# Reading mutations in a nanobody against single-stranded DNA-binding protein

The target is single-stranded DNA-binding protein from the Cyanobacteriota/Melainabacteria group.

Target sequence: MANLNKIILVGNLTADPEMRFTVDGSAVTKYRLAVQRPPKSDGGESGVDFIPIVTFGRLAEISGEYLKKGKTVLVEGRIQVRSYTTTEGQSKWATEVIANVMRMLDKKGMEETPSGSEKATEAAGAGSAVDLDSEDALYDDIPF

Starting nanobody, numbered sequentially rather than by an antibody scheme: EVQLVESGGGLVQAGGSLRLSCVASGIDLSKSYNAWYRQPPGNERDWVATIFRHRIWYADSVKGRFTVSRDNAKNTLYLQMNSLEPEDTATYYCWDRKAKIWGQGTLVTVSS

Folding the sequences together gives this model.
């Protein structure tokens, strides 16, 4: 049976990421990307989507270490929809992107010659394709 | 030979302060994520805070009241707890991610 669940996004972090650790010590990092909708053809206002991103393991560590509010990133992953029950007994739905690739894109606009950050200083491991699938099984146990 | 040893727990009145220490031997804390967890009586272990290099993350329930620091020369992790509340009563554990080890825990009791 053929299955495909893939999403690719470019956007800006709305805030610094939140990093948590499971009781087993695995890292989980969450952030939200602001992704502009296409401009309207007659010059009307375009909207913005705020997309929750979740990552696990080594990529979570890298994301929590290097990402900050306002950074421009490319994210690849899959969409996950999960249901949960509130303390009042209501069923709710959450849609998130489970990312397995992250790349920082705004280095050029941030780099100034005297600031000391050089081209060779691209964050080692940033955008590294760490496989997240083995760790997502415990995600629902984390109280965010 | 590798171990983490917590100390500094005790009984304190609400509104008070305590400073916990976690001394590591056989590992270098500066090479890893280090964290504080706590386990309230009869409840599951909760994450409190994590430090790696110059970044520190706190659980929302302790943000602004607790401060993590690390003295790399003494290979010691600290947790300064201010404005303590009865809900902070728990056994506090030190954790090192690289070695995947816990300390024995130190009990903090906050009386109202």
């Amino acid at each position: 049976m053929a299955n495909l669940n893939k999403i690719i996004l470019v956007g800006n972090l709305t805030a610094d990421p939140e990093m948590r650790f499971t009781v087993d010590g695995s890292a989980v990092t969450k952030y939200r990307l602001a992704v502009q909708r296409p401009p309207k053809s007659d010059g009307g206002e375009s909207g913005v989507d705020f997309i929750p991103i979740v990552t696990f393991g080594r990529l979570a560590e890298i994301s929590g270490e290097y990402l900050k509010k306002g950074k421009t990133v490319l994210v690849e992953g899959r969409i996950q929809v999960r249901s949960y029950t509130t303390t009042e007994g209501q069923s709710k739905w959450a849609t998130e992107v489970i990312a397995n690739v992250m790349r920082m894109l705004d280095k050029k606009g941030m780099e100034e010659t005297p600031s000391g950050s050089e081209k060779a200083t691209e964050a080692a491991g940033a955008g590294s394709a760490v496989d997240l699938d083995s760790e997502d099984a415990l995600y629902d146990d984390i109280p965010f | 030979e590798v171990q983490l040893v917590e100390s500094g727990g005790g009984l304190v009145q609400a509104g008070g302060s305590l400073r916990l220490s976690c001394v590591a031997s056989g590992i270098d804390l500066s090479k890893s994520y280090n964290a504080w967890y706590r386990q309230p009586p009869g409840n599951e272990r909760d994450w409190v805070a994590t430090i790696f290099r110059h970044r520190i993350w706190y659980a929302d329930s302790v943000k602004g009241r607790f401060t993590v620091s690390r003295d790399n020369a003494k290979n010691t992790l600290y947790l300064q707890m201010n404005s303590l509340e009865p809900e902070d009563t728990a056994t506090y554990y030190c954790w090192d991610r690289k070695a995947k080890i816990w300390g024995q825990g130190t009990l903090v009791t906050v009386s109202s």

Every structure and every effect on binding described here comes from a computer prediction, not a measurement.

## 1. F52Y/R55Q/R97Q

After F52Y/R55Q/R97Q, does the nanobody bind the target more or less avidly? Less avidly, the prediction suggests.

In the starting nanobody, Phe52 rests against target Glu65, and Arg55 hydrogen-bonds to the target backbone at Gly64 and Glu65. Binder Arg97 touches target Phe21, bonds to the Gly25 backbone and forms a salt bridge with Glu61. Glutamine cannot keep that charge pair, but the candidate has no reliable pose, so the cause remains open. The starting design remains the template, the best design so far, on which each candidate is built.

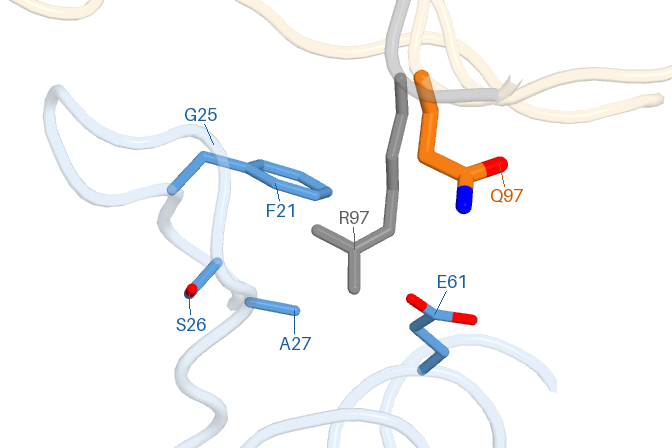
R97Q overlaid on the earlier pose near target Phe21, Gly25 and Glu61, with the old side chain gray, the new one orange and target residues blue. Only one of the repeated predictions is pictured each time, with dashes for its possible hydrogen bonds; some don't hold up in repeat predictions, and the text doesn't count them.

## 2. Y33K/Y58W

Does Y33K/Y58W make a better, worse or equivalent binder? A far worse binder, as modelled.

Binder Tyr33 lies against target Met19, Phe21 and Glu65 and hydrogen-bonds to that glutamate, while binder Tyr58 has no lasting contact. Losing the ring at 33 may matter, but the candidate cannot be placed confidently and neither mutation is tested alone.

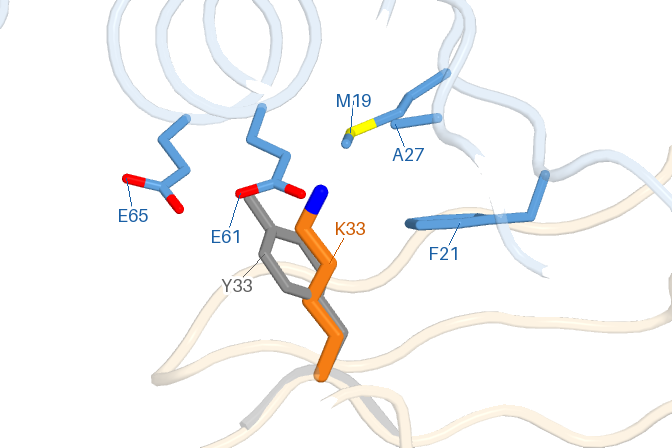
Y33K overlaid on the earlier pose beside target Met19, Phe21 and Glu65.

## 3. Y33R

After Y33R, how well does the nanobody bind? By prediction, about as well as before, so the template stays.

Binder Arg33 keeps touching target Phe21 and trades Met19 and Glu65 for a Gly25 backbone bond and a Glu61 salt bridge. Meanwhile, binder Arg97 loses its own bond to Gly25 and its packing against Glu61. One arginine seems partly to take over the other's job, which could explain the even result.

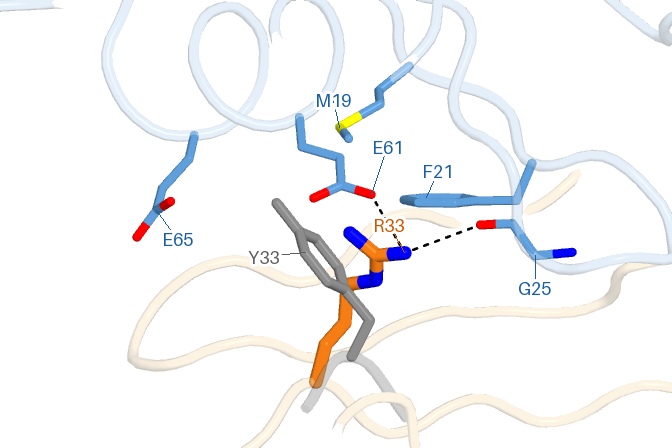
Y33R among target Met19, Phe21, Gly25, Glu61 and Glu65.

## 4. Y33R/N34Q/F52M

How does Y33R/N34Q/F52M look for binding? Promising: predicted binding improves, and this candidate becomes the template.

Binder Arg33 again engages target Phe21, Gly25 and Glu61, while position 34 has no steady contact before or after. Where binder Phe52 touches target Glu65, the flexible Met52 reaches Met19 and Glu61. Binder Tyr37 also gains packing against target Thr22 and Val23. Since Y33R alone changes little, the gain probably involves one or both of the other mutations.

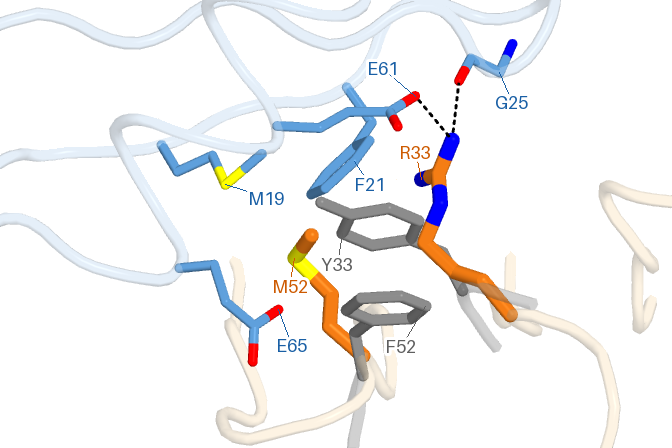
Y33R and F52M with target Met19, Phe21, Gly25, Glu61 and Glu65.

## 5. W95S

Is W95S expected to increase affinity for the target? No; a decrease is expected.

Binder Trp95, in CDR3, lies against target Gly25, whereas serine makes no stable contact. Glycine leaves its backbone exposed to a broad ring, and serine is probably too small to cover it.

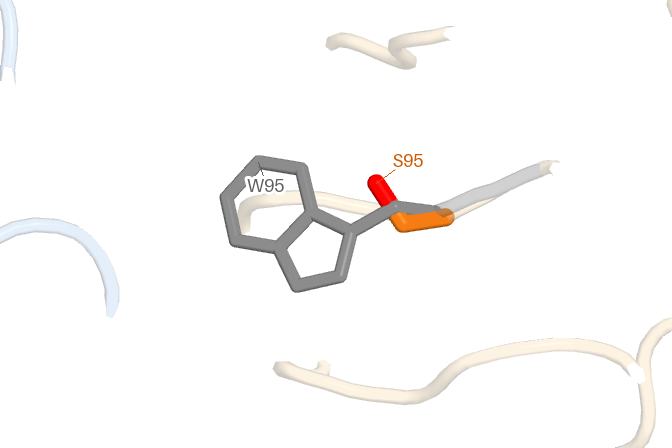
W95S, with the old binder overlaid on the new pose and no target residue near enough to draw.

## 6. R55D

What would you expect R55D to do to the strength of binding, if anything? Probably weaken it, according to the prediction.

Binder Arg55 hydrogen-bonds to the backbone of target Gly64 and Leu67 and leans on Glu65. Asp55 only grazes Glu65, and neighboring binder His54 loses its hold on that residue. Aspartate is short, cannot donate those bonds and brings negative charge toward a glutamate, all plausible costs.

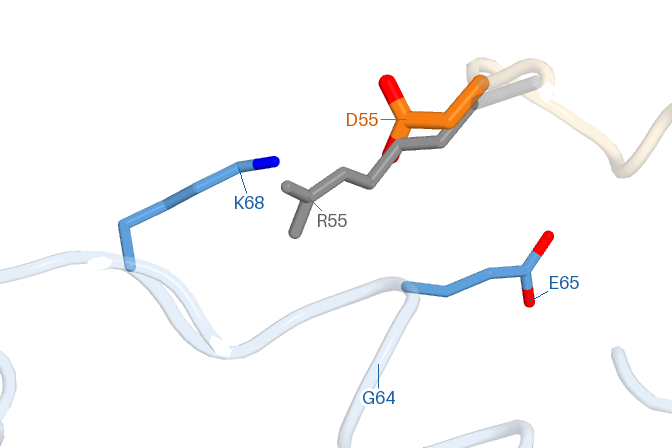
R55D near target Gly64, Glu65 and Lys68, with the old binder overlaid on the new pose.

## 7. R33Y

After R33Y, is the target bound more or less avidly? More avidly, it seems from the prediction.

Binder Arg33 gives up its salt bridge to target Glu61 and its Gly25 backbone bond. The restored tyrosine lies against both Phe21 and Glu61 and hydrogen-bonds to the latter. The two residues are about level in candidate 3, so tyrosine's advantage apparently depends on its neighbors. The new template is the starting design plus N34Q/F52M.

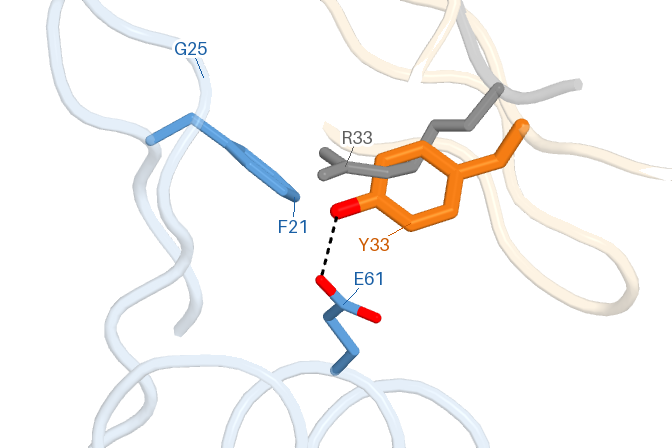
R33Y beside target Phe21, Gly25 and Glu61.

## 8. T50N

Is the T50N candidate a better binder, a worse one or equivalent? It is computed to be worse.

Both threonine and asparagine at binder position 50 touch target Phe21, but the pose moves. Binder Tyr33 loses its bond to target Glu61, and binder Tyr37 its bond to the Gly25 backbone. A longer, more polar amide may fit less comfortably against the aromatic ring.

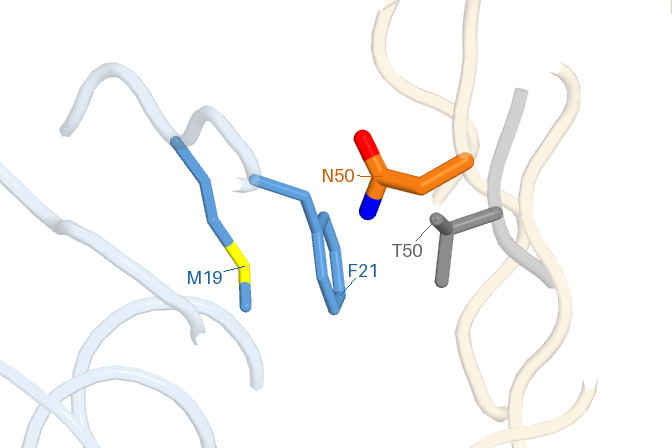
T50N next to target Met19 and Phe21.

## 9. R53E

With R53E, how well does the nanobody bind? Probably about as well as before, as modelled, and the mutation is not kept.

Binder Arg53 bonds to target Tyr66 and, through its own backbone, to Glu65. Glu53 loses the Tyr66 bond and puts like charge near Glu65, yet keeps the backbone bond. The main chain may matter more here than the side chain.

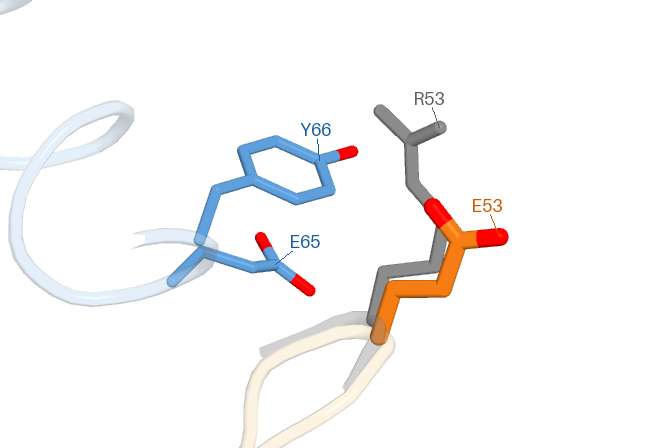
R53E alongside target Glu65 and Tyr66.

## 10. H54S/R97A

What is the outlook for binding with H54S/R97A? Poor; modelled binding deteriorates.

Binder Ser54 keeps the backbone bond to target Glu65 and adds another hydrogen bond to it, but lacks histidine's packing against Glu65 and Tyr66. Binder Ala97 loses arginine's salt bridge with target Glu61. Either loss could be responsible.

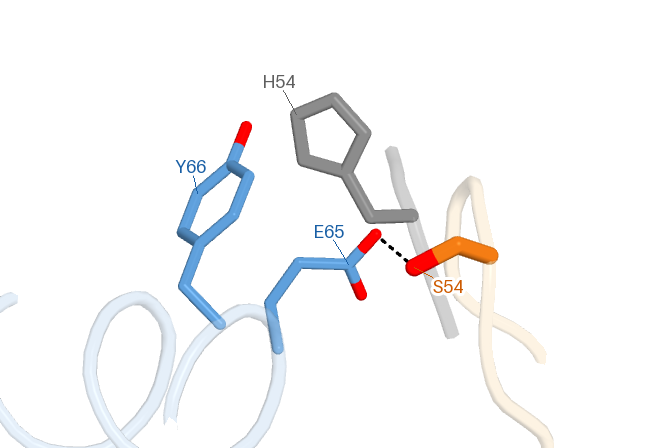
H54S with target Glu65 and Tyr66.

## 11. Y33I/T50I

Should Y33I/T50I raise affinity for the target? No; a large decrease is expected.

Binder Ile33 still touches target Phe21 and Glu61 but has no hydroxyl to bond to the glutamate. Binder Ile50 stays against Phe21, yet the nanobody shifts and its Asp60 loses a salt bridge with target Arg20. Extra bulk at 50 and the missing bond at 33 may both contribute.

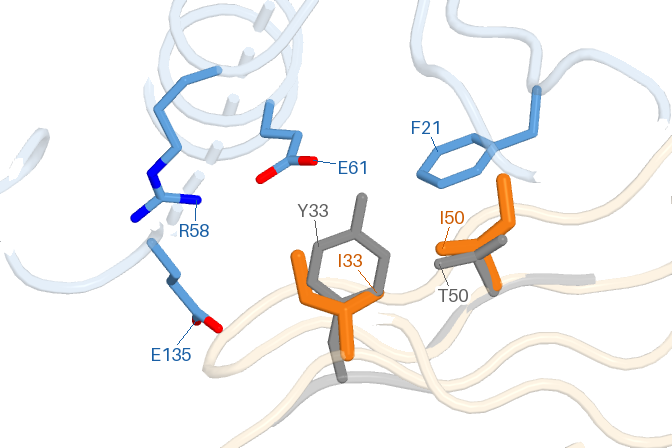
Y33I/T50I near target Phe21, Arg58 and Glu61, with the old binder overlaid on the new pose.

## 12. Y33L/R97F

What, if anything, would Y33L/R97F do to binding strength? Probably nothing, by prediction, so the template stands.

Binder Leu33 touches target Glu61 but loses tyrosine's hydrogen bond and its contact with Phe21. Binder Phe97 replaces the Glu61 salt bridge with packing against Phe21 and Glu61, and the pose adjusts. The new ring may compensate for the one removed, which suggests that these polar links to Glu61 are replaceable.

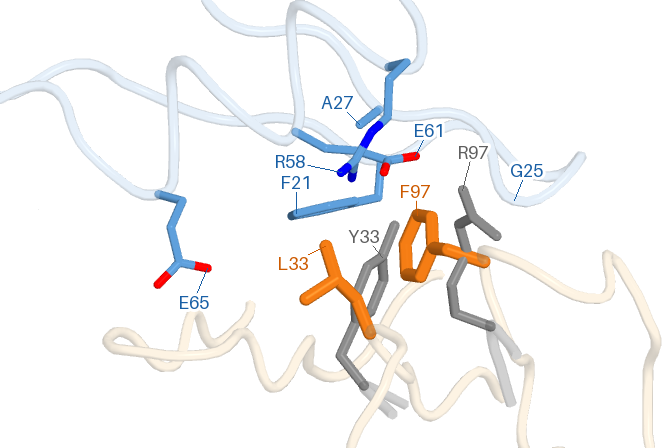
Y33L/R97F among target Phe21, Gly25, Glu61 and Glu65.

## 13. L29F/W57Y

Does L29F/W57Y leave the nanobody binding more or less avidly? More avidly, the modelling suggests, and both mutations join the template.

Binder Trp57 lies against target Met19, Phe21 and Gly64. Tyr57 lets go of Phe21, keeps the other two and adds a hydrogen bond to the Gly64 backbone. Binder position 29 has no steady target contact with either residue. That makes Tyr57 the more visible explanation, although an indirect effect of Phe29 cannot be excluded.

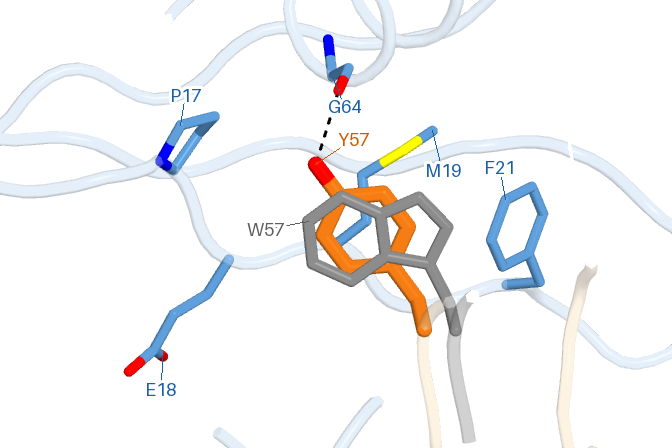
W57Y beside target Met19, Phe21 and Gly64.

## 14. R55Y/Y57V/K100R

Does R55Y/Y57V/K100R give a better, worse or equivalent binder? A much worse binder is predicted.

Binder Tyr55 rests on target Met19, Gly64 and Glu65 without arginine's backbone bonds to Gly64 and Leu67. Binder Val57 touches target Phe21 instead of Met19 and Gly64, and position 100 still has no steady contact. The pose moves, and binder Tyr33 loses target Phe21 and its Glu61 bond. Removing two hydrogen-bond donors to Gly64 is a plausible cause, though the mutations are not separated.

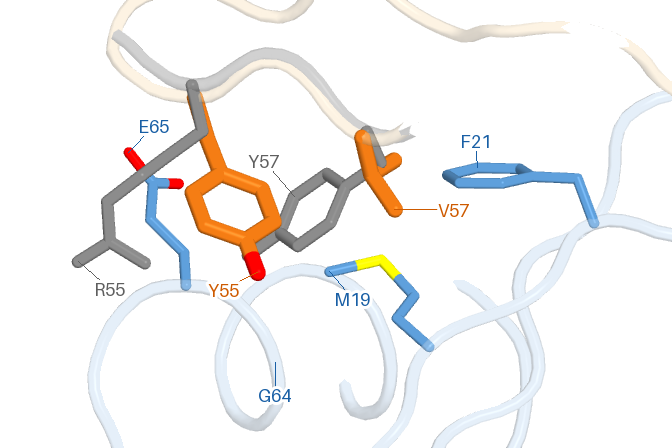
R55Y and Y57V near target Met19, Phe21, Gly64 and Glu65, with the old binder overlaid on the new pose.

## 15. Y57R

How well does the nanobody bind after Y57R? Far less well than before, as computed.

Binder Arg57 still touches target Met19 and bonds to the Gly64 backbone, even adding a backbone bond to Pro17, but it no longer packs against Gly64. Binder Tyr33 loses target Phe21 and its bond to Glu61, and binder Met52 also leaves Glu61. Hydrogen bonds apparently cannot replace the fit of a large aromatic ring here.

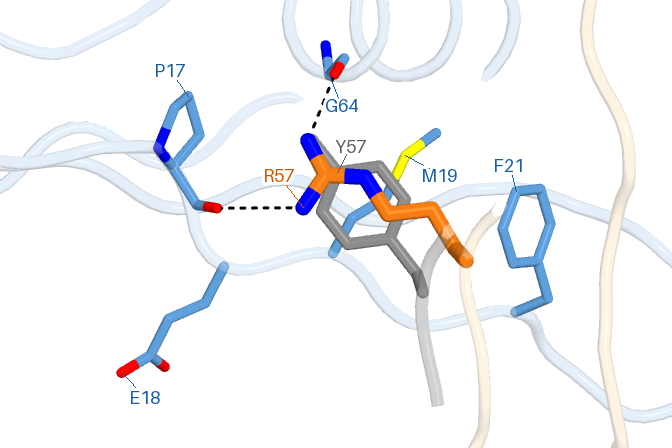
Y57R with target Pro17, Met19 and Gly64.

## 16. Y33R/R97Y

How does binding look with Y33R/R97Y? Poor; it is predicted to weaken.

Binder Arg33 takes over the salt bridge to target Glu61 but lacks tyrosine's packing, while binder Tyr97 settles against target Phe21 and Gly25. The exchange looks balanced, yet binder Met52 loses Glu61 and binder Trp95 loses Gly25. Where the ring and the charge sit seems to matter to their neighbors.

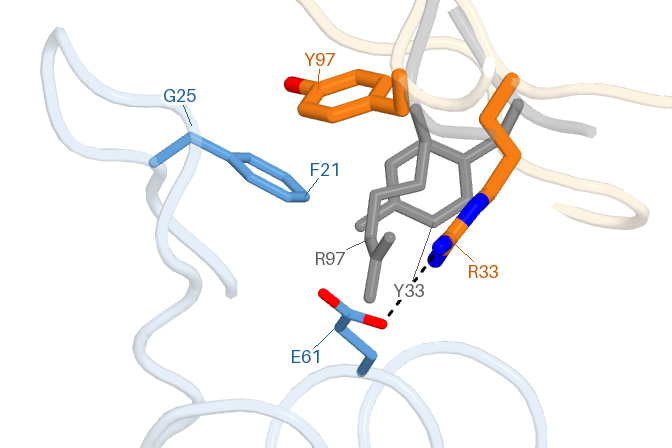
Y33R/R97Y around target Phe21, Gly25 and Glu61.

## 17. T50L

Is T50L expected to increase the nanobody's affinity? No; a steep decrease is expected.

Binder Leu50 reaches target Met19 as well as the Phe21 that threonine touches. However, the pose changes, binder Tyr33 and Trp47 both lose Phe21, and the Tyr33 hydrogen bond moves from target Glu61 to Glu65. With the asparagine and isoleucine candidates, this suggests little room for anything larger than threonine.

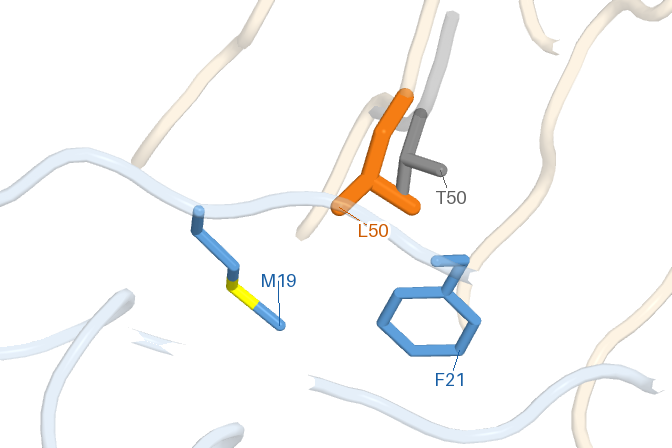
T50L next to target Met19 and Phe21.

## 18. M52V/Y57H

What would you expect M52V/Y57H to do to binding strength? Probably weaken it greatly, going by the prediction.

Binder Val52 keeps target Met19 but touches Phe21 in place of Glu61. Binder His57 retains tyrosine's contacts and adds target Pro17. The nanobody shifts, its Tyr33 loses the Glu61 bond, and its Tyr37 loses target Thr22 and Val23. The contacts at 57 do not explain the drop; the wider rearrangement, from either mutation, may.

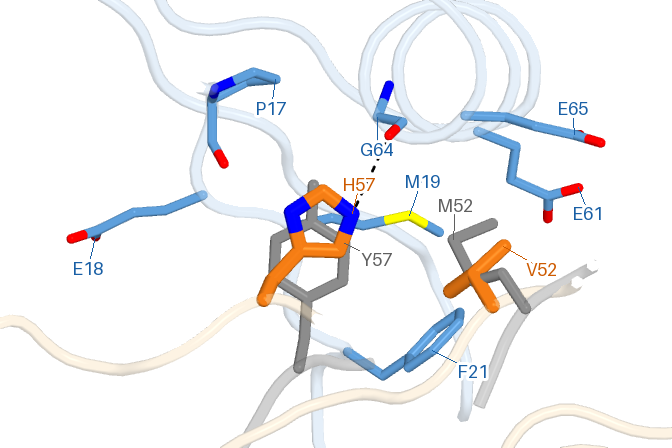
M52V/Y57H among target Pro17, Met19, Phe21, Glu61 and Gly64.

## The final design and what the target favors

The best design is candidate 13, which carries L29F/N34Q/F52M/W57Y and is predicted to bind far better than the start, with a confidently modelled interface.

Final sequence: EVQLVESGGGLVQAGGSLRLSCVASGIDFSKSYQAWYRQPPGNERDWVATIMRHRIYYADSVKGRFTVSRDNAKNTLYLQMNSLEPEDTATYYCWDRKAKIWGQGTLVTVSS

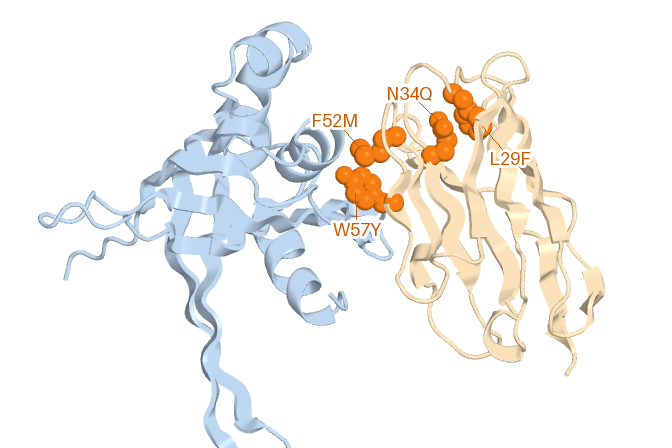
The whole final complex, with the target pale blue, the binder pale orange and side chains that differ from the start as orange spheres.

Around target Met19, Phe21 and Glu61, the predictions favor a compact threonine at binder position 50, with Trp47, Tyr33 and a flexible Met52 packing nearby and Arg97 pairing with the glutamate. Leu33 with Phe97 is a roughly equal alternative.

Along target Gly64 to Leu67, they favor a long hydrogen-bond donor at binder position 55, as in arginine, and a ring that both packs and bonds at 57, as in tyrosine. Binder residues 53 and 54 hold target Glu65 through their backbones, and 53 tolerates a charge reversal. At target Thr22 to Gly25, the binder's aromatic Tyr37 and Trp95 complete the interface. Binder Phe29 and Gln34 are carried along without a separately tested role.

The predictions disfavor larger residues at binder position 50, aspartate at 55, arginine at 57 and serine at 95. They also disfavor gaining a local contact at the price of dislodging the packing around it.